Designing a minibinder against a Serratia DUF1330 protein

The binder covers a mixed surface on its target, a DUF1330 domain-containing protein from Serratia: the side of a helix, the loop that follows it, and the edge of a neighboring strand. The target sequence may represent just one domain of the protein.

Target sequence: MTAYVIFIREKTLDQSEMDIYAEKITSTLPNVPIQMLSAYSRLEVFEGETPEGVVLFSFPTLEDAKVWYYSEAYQSVVKHRHAGATYRGFVVEGVT

Starting binder, 86 residues: ESDFEKFVRILKKNLKDSDNKVAKIILKMSDKELLEIFEKVRKLFGDGAPVDSAFYEQFMAETWNKAQEELIEQEREEKKQGIHHQ

Folding the sequences together gives this model.
Amino acid sequence: MTAYVIFIREKTLDQSEMDIYAEKITSTLPNVPIQMLSAYSRLEVFEGETPEGVVLFSFPTLEDAKVWYYSEAYQSVVKHRHAGATYRGFVVEGVT
Amino acid sequence: ESDFEKFVRILKKNLKDSDNKVAKIILKMSDKELLEIFEKVRKLFGDGAPVDSAFYEQFMAETWNKAQEELIEQEREEKKQGIHHQ
Repeated sequence: MTAYVIFIREKTLDQSEMDIYAEKITSTLPNVPIQMLSAYSRLEVFEGETPEGVVLFSFPTLEDAKVWYYSEAYQSVVKHRHAGATYRGFVVEGVT
Repeated sequence: ESDFEKFVRILKKNLKDSDNKVAKIILKMSDKELLEIFEKVRKLFGDGAPVDSAFYEQFMAETWNKAQEELIEQEREEKKQGIHHQ
């Protein structure tokens, strides 16, 4: 089943670190079909606090997403995201 | 250097040594194709929106998706023709 990775940017702490992350993230992606579904596009809040932005992308399977997230390649880059902003991050399995 | 030229330079610089199949397609994409994506992103964010890191991330995402779709189609055609790509 398709897996959806969701990163919710709550508050930017250091934009220069976010810029480094943005530039490097595509170099971490594995050779599986990945779709970029939204990248800080316009959002409208129905409930709760307004996030600064949302990134949504998909992997063919939950295992593919987990292998990527915990990969050495991504883990070396994710330090910039953690230094740059506070996030909520999770992966959810789709119905198909 | 325009914002478009900067974003293309950054994107291709970060992918230049990658063995990722999608990255290889992106490296071969023409400036015309990439400009079409850049202008699509401009319309998505609204004319007059700043061309900032969020804009860059959307530009990268759209570019990745287009290259990913091309890769899927190439692999589908190779299967129909019996070509193996180990």

The binder meets this surface mainly with its fourth helix, along with its first helix and the loop leading into its second. All the structures and binding effects here come from computation, and none from measurement. Each mutant is made from, and compared with, the best design so far, called the parent. Replacements are always in the binder.

1. What happens when Ile10, in the first helix, is changed to Val? Prediction: the mutant ranks about level with the parent, which stays. Isoleucine rests against Glu23 of the target helix, and valine, one carbon smaller, does the same. That extra carbon appears to contribute little.

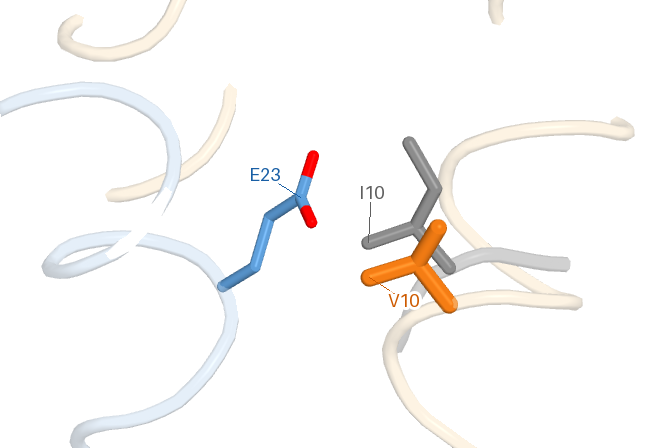
Ile10 to Val beside target Glu23, with the old side chain in gray, the new one in orange and target residues in blue. Throughout, dashed lines are the polar contacts of just the one model drawn; only those that persist from model to model count as bonds in the text.

2. How does the binder fare with Ile10 to Thr and Asn14 to His in the first helix, plus Asn65 to Val in the fourth? Prediction: it binds more weakly in the model, and the parent is kept. Thr10 still meets target Glu23. His14 lies against target Glu23 and Lys24 but lacks the asparagine's hydrogen bond to the Glu23 backbone. Val65, with no polar group on its side chain, loses the hydrogen bond to the backbone of target Met36 and only grazes that residue. Binder Asn20 also loses its bond to target Leu29, and binder Gln68 its packing against target Pro33. The lost backbone bonds are a plausible cause, but no single replacement can be blamed.

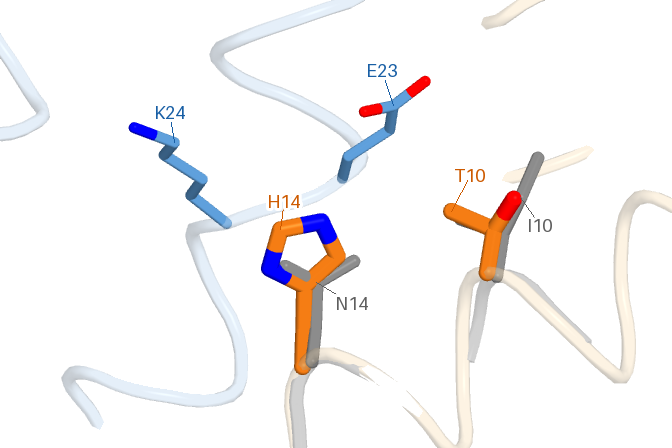
Asn14 to His and Ile10 to Thr, with target Glu23 and Lys24.

3. Does Asp19 to Asn, in the loop after the first helix, make a difference? Prediction: the ranking is essentially unchanged, so the parent remains. Both side chains just brush target Asn31. The replacement removes a negative charge while preserving shape, and the charge seems to matter little at this fringe of the interface.

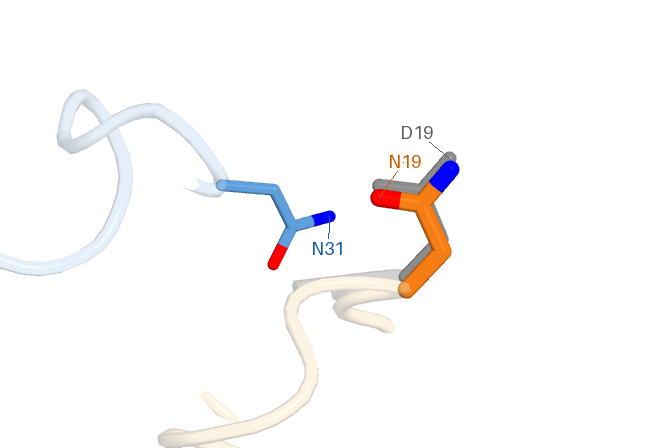
Asp19 to Asn near target Asn31.

4. What does Asn14 to Lys do in the first helix? Prediction: the computed effect is neutral, and it is not carried forward. Lysine lies along target Glu23 instead of hydrogen bonding to its backbone. Elsewhere, binder Glu57 gains contact with target Ala39, and binder Trp64 bonds to the backbone of target Ile34. Against that, binder Ile10, Ser53 and Tyr56 lose their links to target Glu23, Gln15 and Ala22, respectively. Gains and losses may cancel, and the Asn14 hydrogen bond looks dispensable.

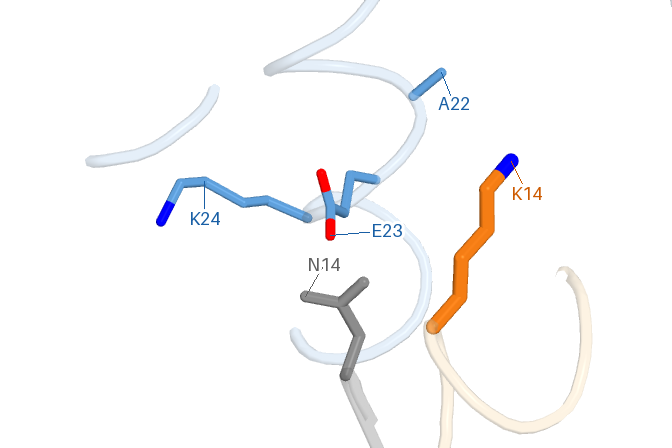
Asn14 to Lys, with target Ala22, Glu23 and Lys24.

5. What is the effect of Ala61 to Tyr, in the fourth helix? Prediction: this mutant ranks lower and is set aside. Alanine sits against target Met36. Tyrosine keeps that contact and reaches target Ala39 and Val55, while binder Ser53 settles against target Asp19. The added contacts do not explain the decline. One possibility is that the large ring, with its polar hydroxyl, fits poorly in a nonpolar spot that suits a methyl group.

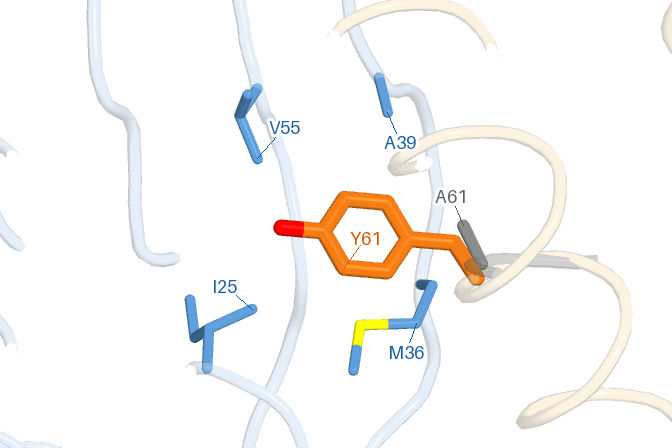
Ala61 to Tyr among target Ile25, Met36, Ala39 and Val55.

6. How does Ala54 to Lys, early in the fourth helix, compare with the parent? Prediction: the replacement is computed to be favorable, and this mutant becomes the parent. Alanine hardly reaches target Ala39 and Tyr40. Lysine lies against Tyr40 and forms a hydrogen bond to the backbone of target Glu52. Its hydrocarbon stem suits an aromatic neighbor, and its amino tip suits a backbone oxygen. These gains apparently outweigh bringing a positive charge close to target Arg9.

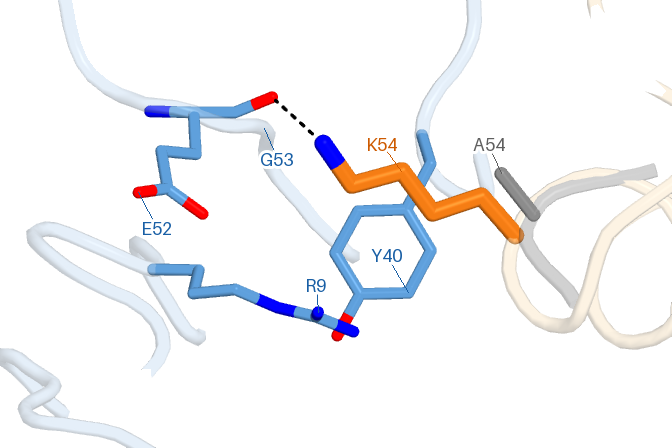
Ala54 to Lys, with target Arg9, Tyr40, Glu52 and Gly53.

7. What follows from Asn20 to Gly in the loop, together with Lys54 to Phe, Glu57 to Ala and Asn65 to Ser in the fourth helix? Prediction: the mutant ranks far lower, and the parent stands. The model cannot place it reliably on the target, so only the old contacts can be described. Asn20 bonds to the backbone of target Leu29 and Pro30, Lys54 to that of Glu52, and Asn65 to that of Met36, while Glu57 touches target Ala22 and Tyr40. Disturbing so many anchors at once may be too much, though their separate roles are unresolved.

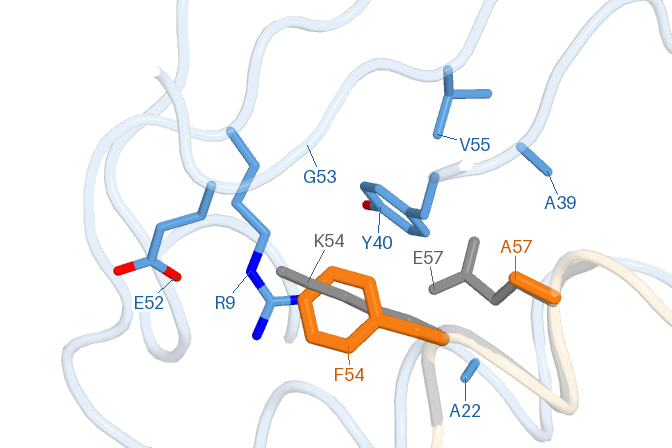
Lys54 to Phe and Glu57 to Ala, with target Arg9, Ala22, Tyr40 and Glu52 among the residues drawn.

8. What does Gln58 to Tyr do in the fourth helix? Prediction: binding is computed to stay about the same, and Gln58 is retained. Glutamine touches target Ala39 and hydrogen bonds to its backbone and to target Ser41. Tyrosine simply rests against Ser41. Either the ring's contact compensates, or those bonds are worth little, as is common where water can compete for them.

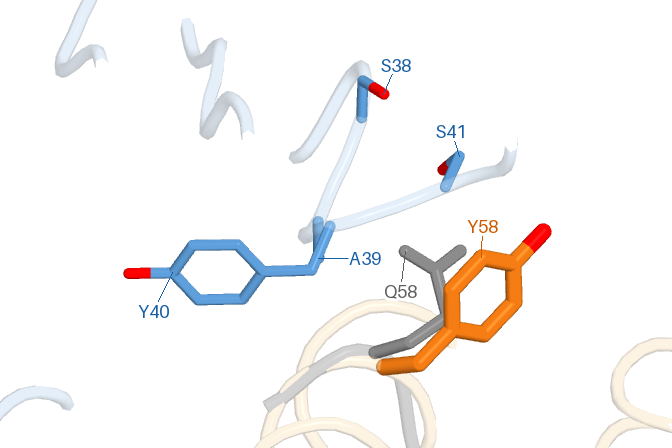
Gln58 to Tyr, with target Ser38, Ala39, Tyr40 and Ser41.

9. How does Asn65 to Trp, further along the same helix, turn out? Prediction: weaker binding is expected, so the parent is unchanged. Asparagine fits against target Met36 and bonds to its backbone, whereas tryptophan only skims target Gln35, Met36 and Leu37. Binder Trp64 gains a bond to the backbone of target Ile34 but leaves target Thr26. As in mutant 2, binder Asn20 loses its bond to target Leu29 and binder Gln68 slips off target Pro33. A compact amide seems better matched to this strand edge than a bulky ring.

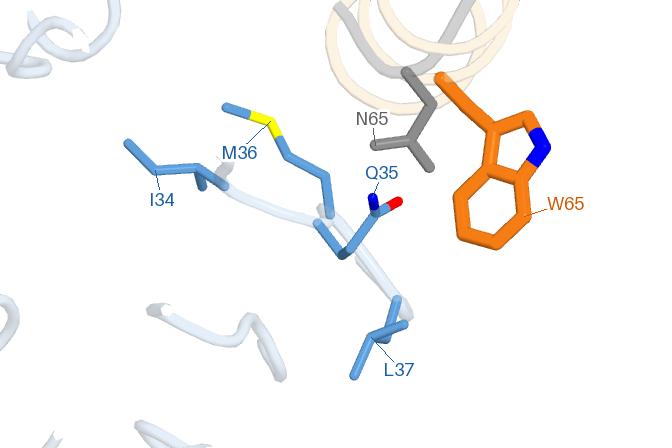
Asn65 to Trp beside target Ile34, Gln35, Met36 and Leu37.

10. What happens with Glu57 to Lys, in the fourth helix? Prediction: the change is computed to be unfavorable and is dropped. Glutamate touches target Ala22 and Tyr40, but lysine keeps only Tyr40. Binder Trp64 picks up the bond to target Ile34, without making up the difference. Losing Ala22 may be the cost, and a positive charge may be unwelcome with target Arg9 and binder Lys54 in the vicinity.

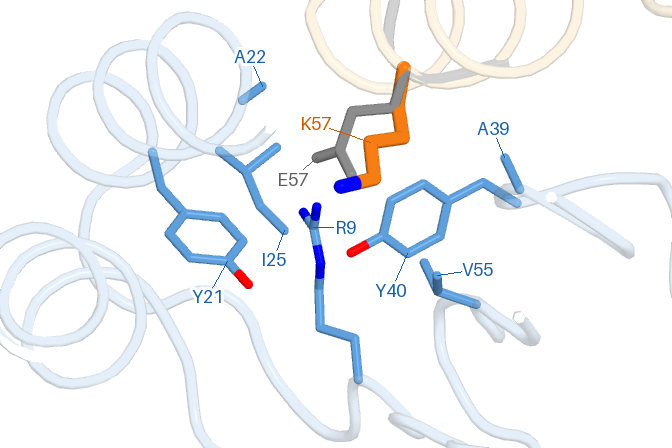
Glu57 to Lys, with target Arg9, Ala22, Ile25 and Tyr40 among the surrounding residues.

11. What happens with Glu57 to Met? Prediction: the mutant is modelled to bind more tightly, and it takes over as parent. Methionine keeps the contacts with target Ala22 and Tyr40 and adds target Ile25. Comparing glutamate, lysine and methionine suggests that this largely nonpolar patch prefers a flexible, uncharged side chain, which can fill it without the cost of stripping water from a charge.

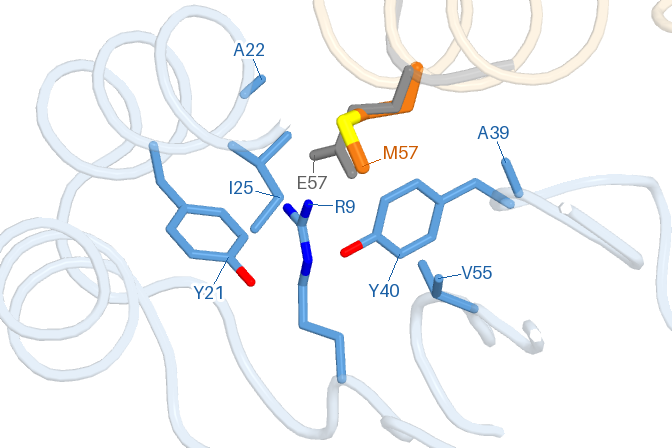
Glu57 to Met, with target Tyr21, Ala22, Ile25 and Tyr40 among the surrounding residues.

12. Does Asp47 to Tyr, in the loop before the fourth helix, alter the result? Prediction: there is no appreciable shift in rank, and the parent stays. Neither residue makes lasting contact with the target, which probably explains why such a marked change in size and charge has so little effect.

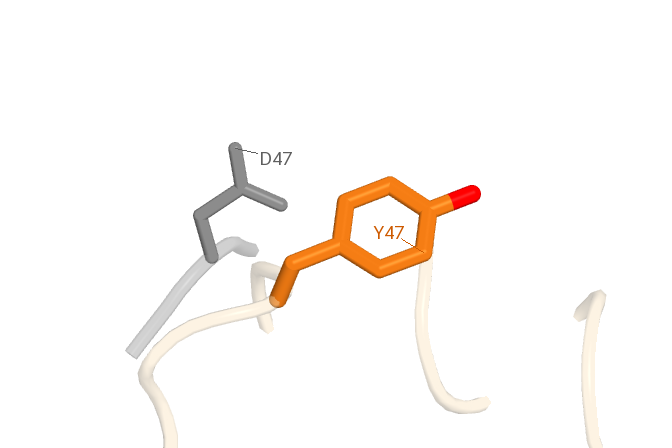
Asp47 to Tyr, with no target residue near enough to be drawn.

13. What comes of Ile10 to Leu and Asn14 to Val in the first helix, with Ser53 to Ala and Lys54 to Leu in the fourth? Prediction: binding is expected to be much weaker, and the mutant is discarded. No trustworthy bound arrangement emerges. In the parent, Ile10 and Asn14 engage target Glu23, Ser53 hydrogen bonds to target Gln15 and Asp19, and Lys54 meets target Tyr40 and the Glu52 backbone. The new side chains cannot form hydrogen bonds. Since positions 10 and 14 have each tolerated a change, suspicion falls on 53 and 54, though this remains an inference.

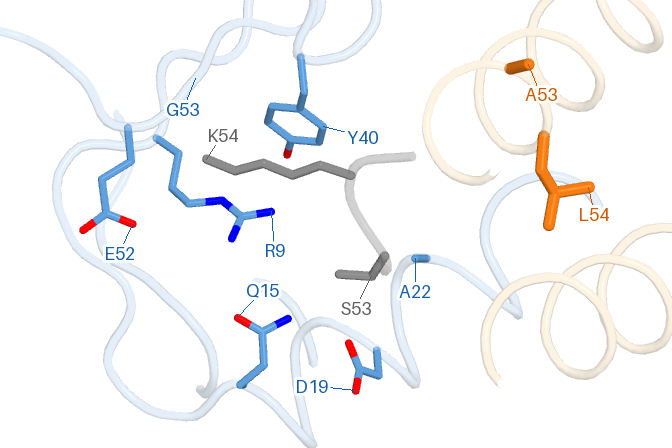
Lys54 to Leu and Ser53 to Ala, with the mutant laid onto the parent's pose near target Gln15, Asp19, Tyr40 and Glu52.

14. How does the binder respond to Asn20 to Gln in the loop, and Ser53 to Lys, Gln58 to Glu and Gln68 to Glu in the fourth helix? Prediction: it ranks far below the parent, which is retained. Its position on the target is too uncertain to read new contacts. The original residues all make hydrogen bonds: Asn20 to target Leu29 and Pro30, Ser53 to Gln15 and Asp19, Gln58 to Ala39 and Ser41, and Gln68 to Ile34. Glutamate cannot donate to a backbone oxygen as glutamine can, and lysine is much longer than serine. Any of these changes could contribute.

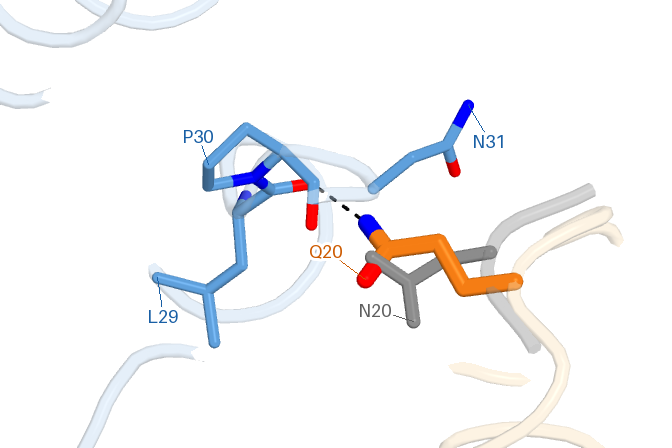
Asn20 to Gln beside target Leu29, Pro30 and Asn31.

15. What is the result of Phe45 to Arg in the third helix, with Gln58 to Arg and Glu69 to Ala in the fourth? Prediction: the combination ranks higher, and all of it passes into the new parent. Phe45 lightly touches target Ala39, Tyr40 and Ser41, while Arg45 brushes only Tyr40. Arg58 keeps a hydrogen bond to Ser41 but gives up Ala39. Position 69 has no persistent target contact either way, and binder Trp64 gains the bond to target Ile34. That bond also appears in lower-ranking mutants, so the contacts offer no clear explanation. A more positive binder may suit this rather acidic target, but no replacement can be credited individually.

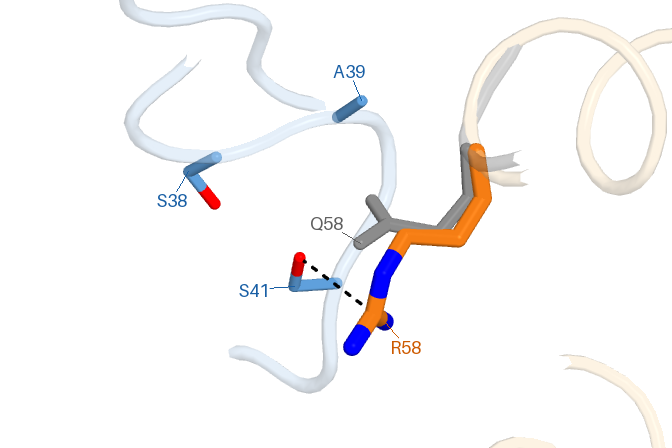
Gln58 to Arg, with target Ser38, Ala39 and Ser41.

16. Where do Ile10 to Pro in the first helix, Asn20 to Ser in the loop and Met60 to Arg in the fourth helix leave the design? Prediction: together they are computed to be unfavorable, and none is kept. Pro10 still touches target Glu23, although proline tends to disrupt helices. Ser20 loses the backbone bonds to target Leu29 and Pro30, staying only loosely near that loop. Met60 nestles against target Thr26, whereas Arg60 merely grazes it and Ala22. Binder Ser53 trades its bond to target Asp19 for one to Arg9 and a contact with Met18, and binder Leu15 reaches target Ser27. Helix strain and looser packing are both possible causes.

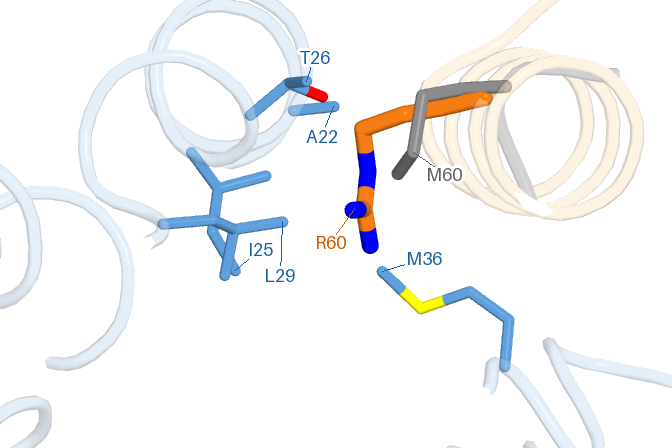
Met60 to Arg among target Ala22, Ile25, Thr26, Leu29 and Met36.

17. What do Asn20 to Leu in the loop, and Ser53 to Arg and Lys54 to Leu in the fourth helix, do together? Prediction: the mutant is modelled to bind far more weakly, so the parent holds. The computation finds no dependable way to seat it. Leucine side chains cannot reproduce the bonds from Asn20 to the target loop or from Lys54 to target Glu52, and arginine may be too large for the place of Ser53 beside target Gln15 and Asp19. Like mutants 7, 13 and 14, this one alters position 53 or 54, always in company with other changes.

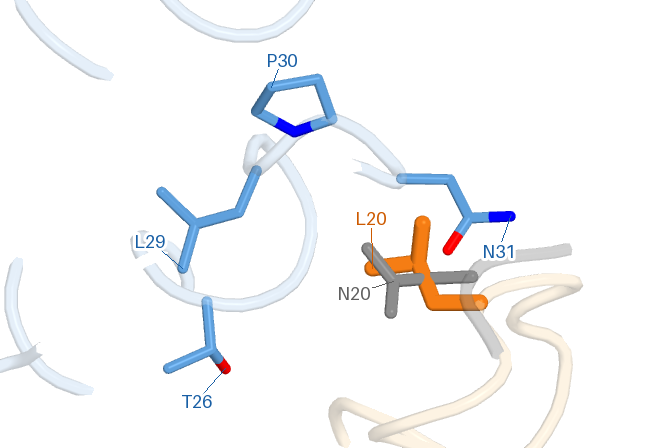
Neighboring target residues Thr26, Leu29, Pro30 and Asn31 around Asn20 to Leu.

18. What is the outcome of Phe7 to Asn and Asn14 to Ala in the first helix, Asn20 to Val in the loop and Leu44 to Lys in the third helix? Prediction: tighter binding is expected, and the mutant becomes the parent. Positions 7 and 44 have no sustained target contact before or after. Ala14 gives up the bond to target Glu23 and only skims Glu23, Thr26 and Ser27. Val20 exchanges backbone hydrogen bonds for packing against target Pro30 and Asn31, and binder Trp64 loses its bond to target Ile34. Valine may complement the proline ring, and alanine favors helices, but the gain belongs to the whole set. It does suggest that losing the Asn20 bonds cannot alone account for the earlier large declines.

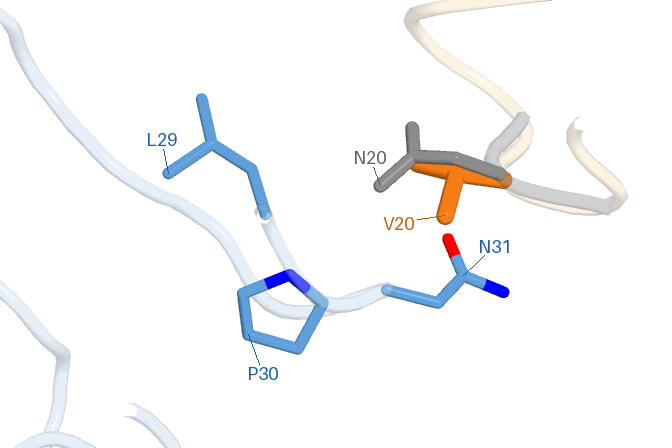
Asn20 to Val beside target Leu29, Pro30 and Asn31.

Mutant 18 is the best design overall, ranking far higher than the start, with a confidently predicted interface. It carries Ala54 to Lys, Glu57 to Met, and all the replacements of mutants 15 and 18.

Final binder: ESDFEKNVRILKKALKDSDVKVAKIILKMSDKELLEIFEKVRKKRGDGAPVDSKFYMRFMAETWNKAQAELIEQEREEKKQGIHHQ

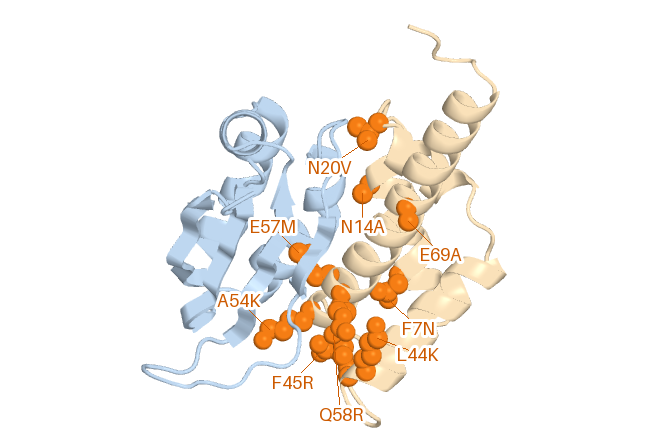
The final complex, with the target in pale blue, the binder in pale orange and side chains that differ from the start as orange spheres.

The predictions favor a fourth helix with a nonpolar middle and hydrogen bonding ends. In the middle, binder Met57 covers target Ala22, Ile25 and Tyr40, and a small Ala61 sits against target Met36. Binder Tyr56, Met60 and Trp64 extend the packing to target Ala22, Thr26, Leu29 and Met36, though none is tested alone. At one end, a small polar Ser53 bonds to target Gln15 and Asp19, while the long Lys54 reaches Tyr40 and the Glu52 backbone. At the other, the amides of binder Asn65 and Gln68 bond to the backbone of target Met36 and Ile34.

Outside that helix, binder Ile10 and Leu15 rest on target Glu23 and Thr26, while binder Val20 and the backbone of Lys21 hold the target loop at Pro30 and Asn31. Binder positions 10, 14, 19, 47 and 58 each tolerate the single replacement tried. The predictions disfavor a charge at 57, a bulky ring at 61 or 65, and combinations that replace Ser53 or Lys54 while altering other interface residues.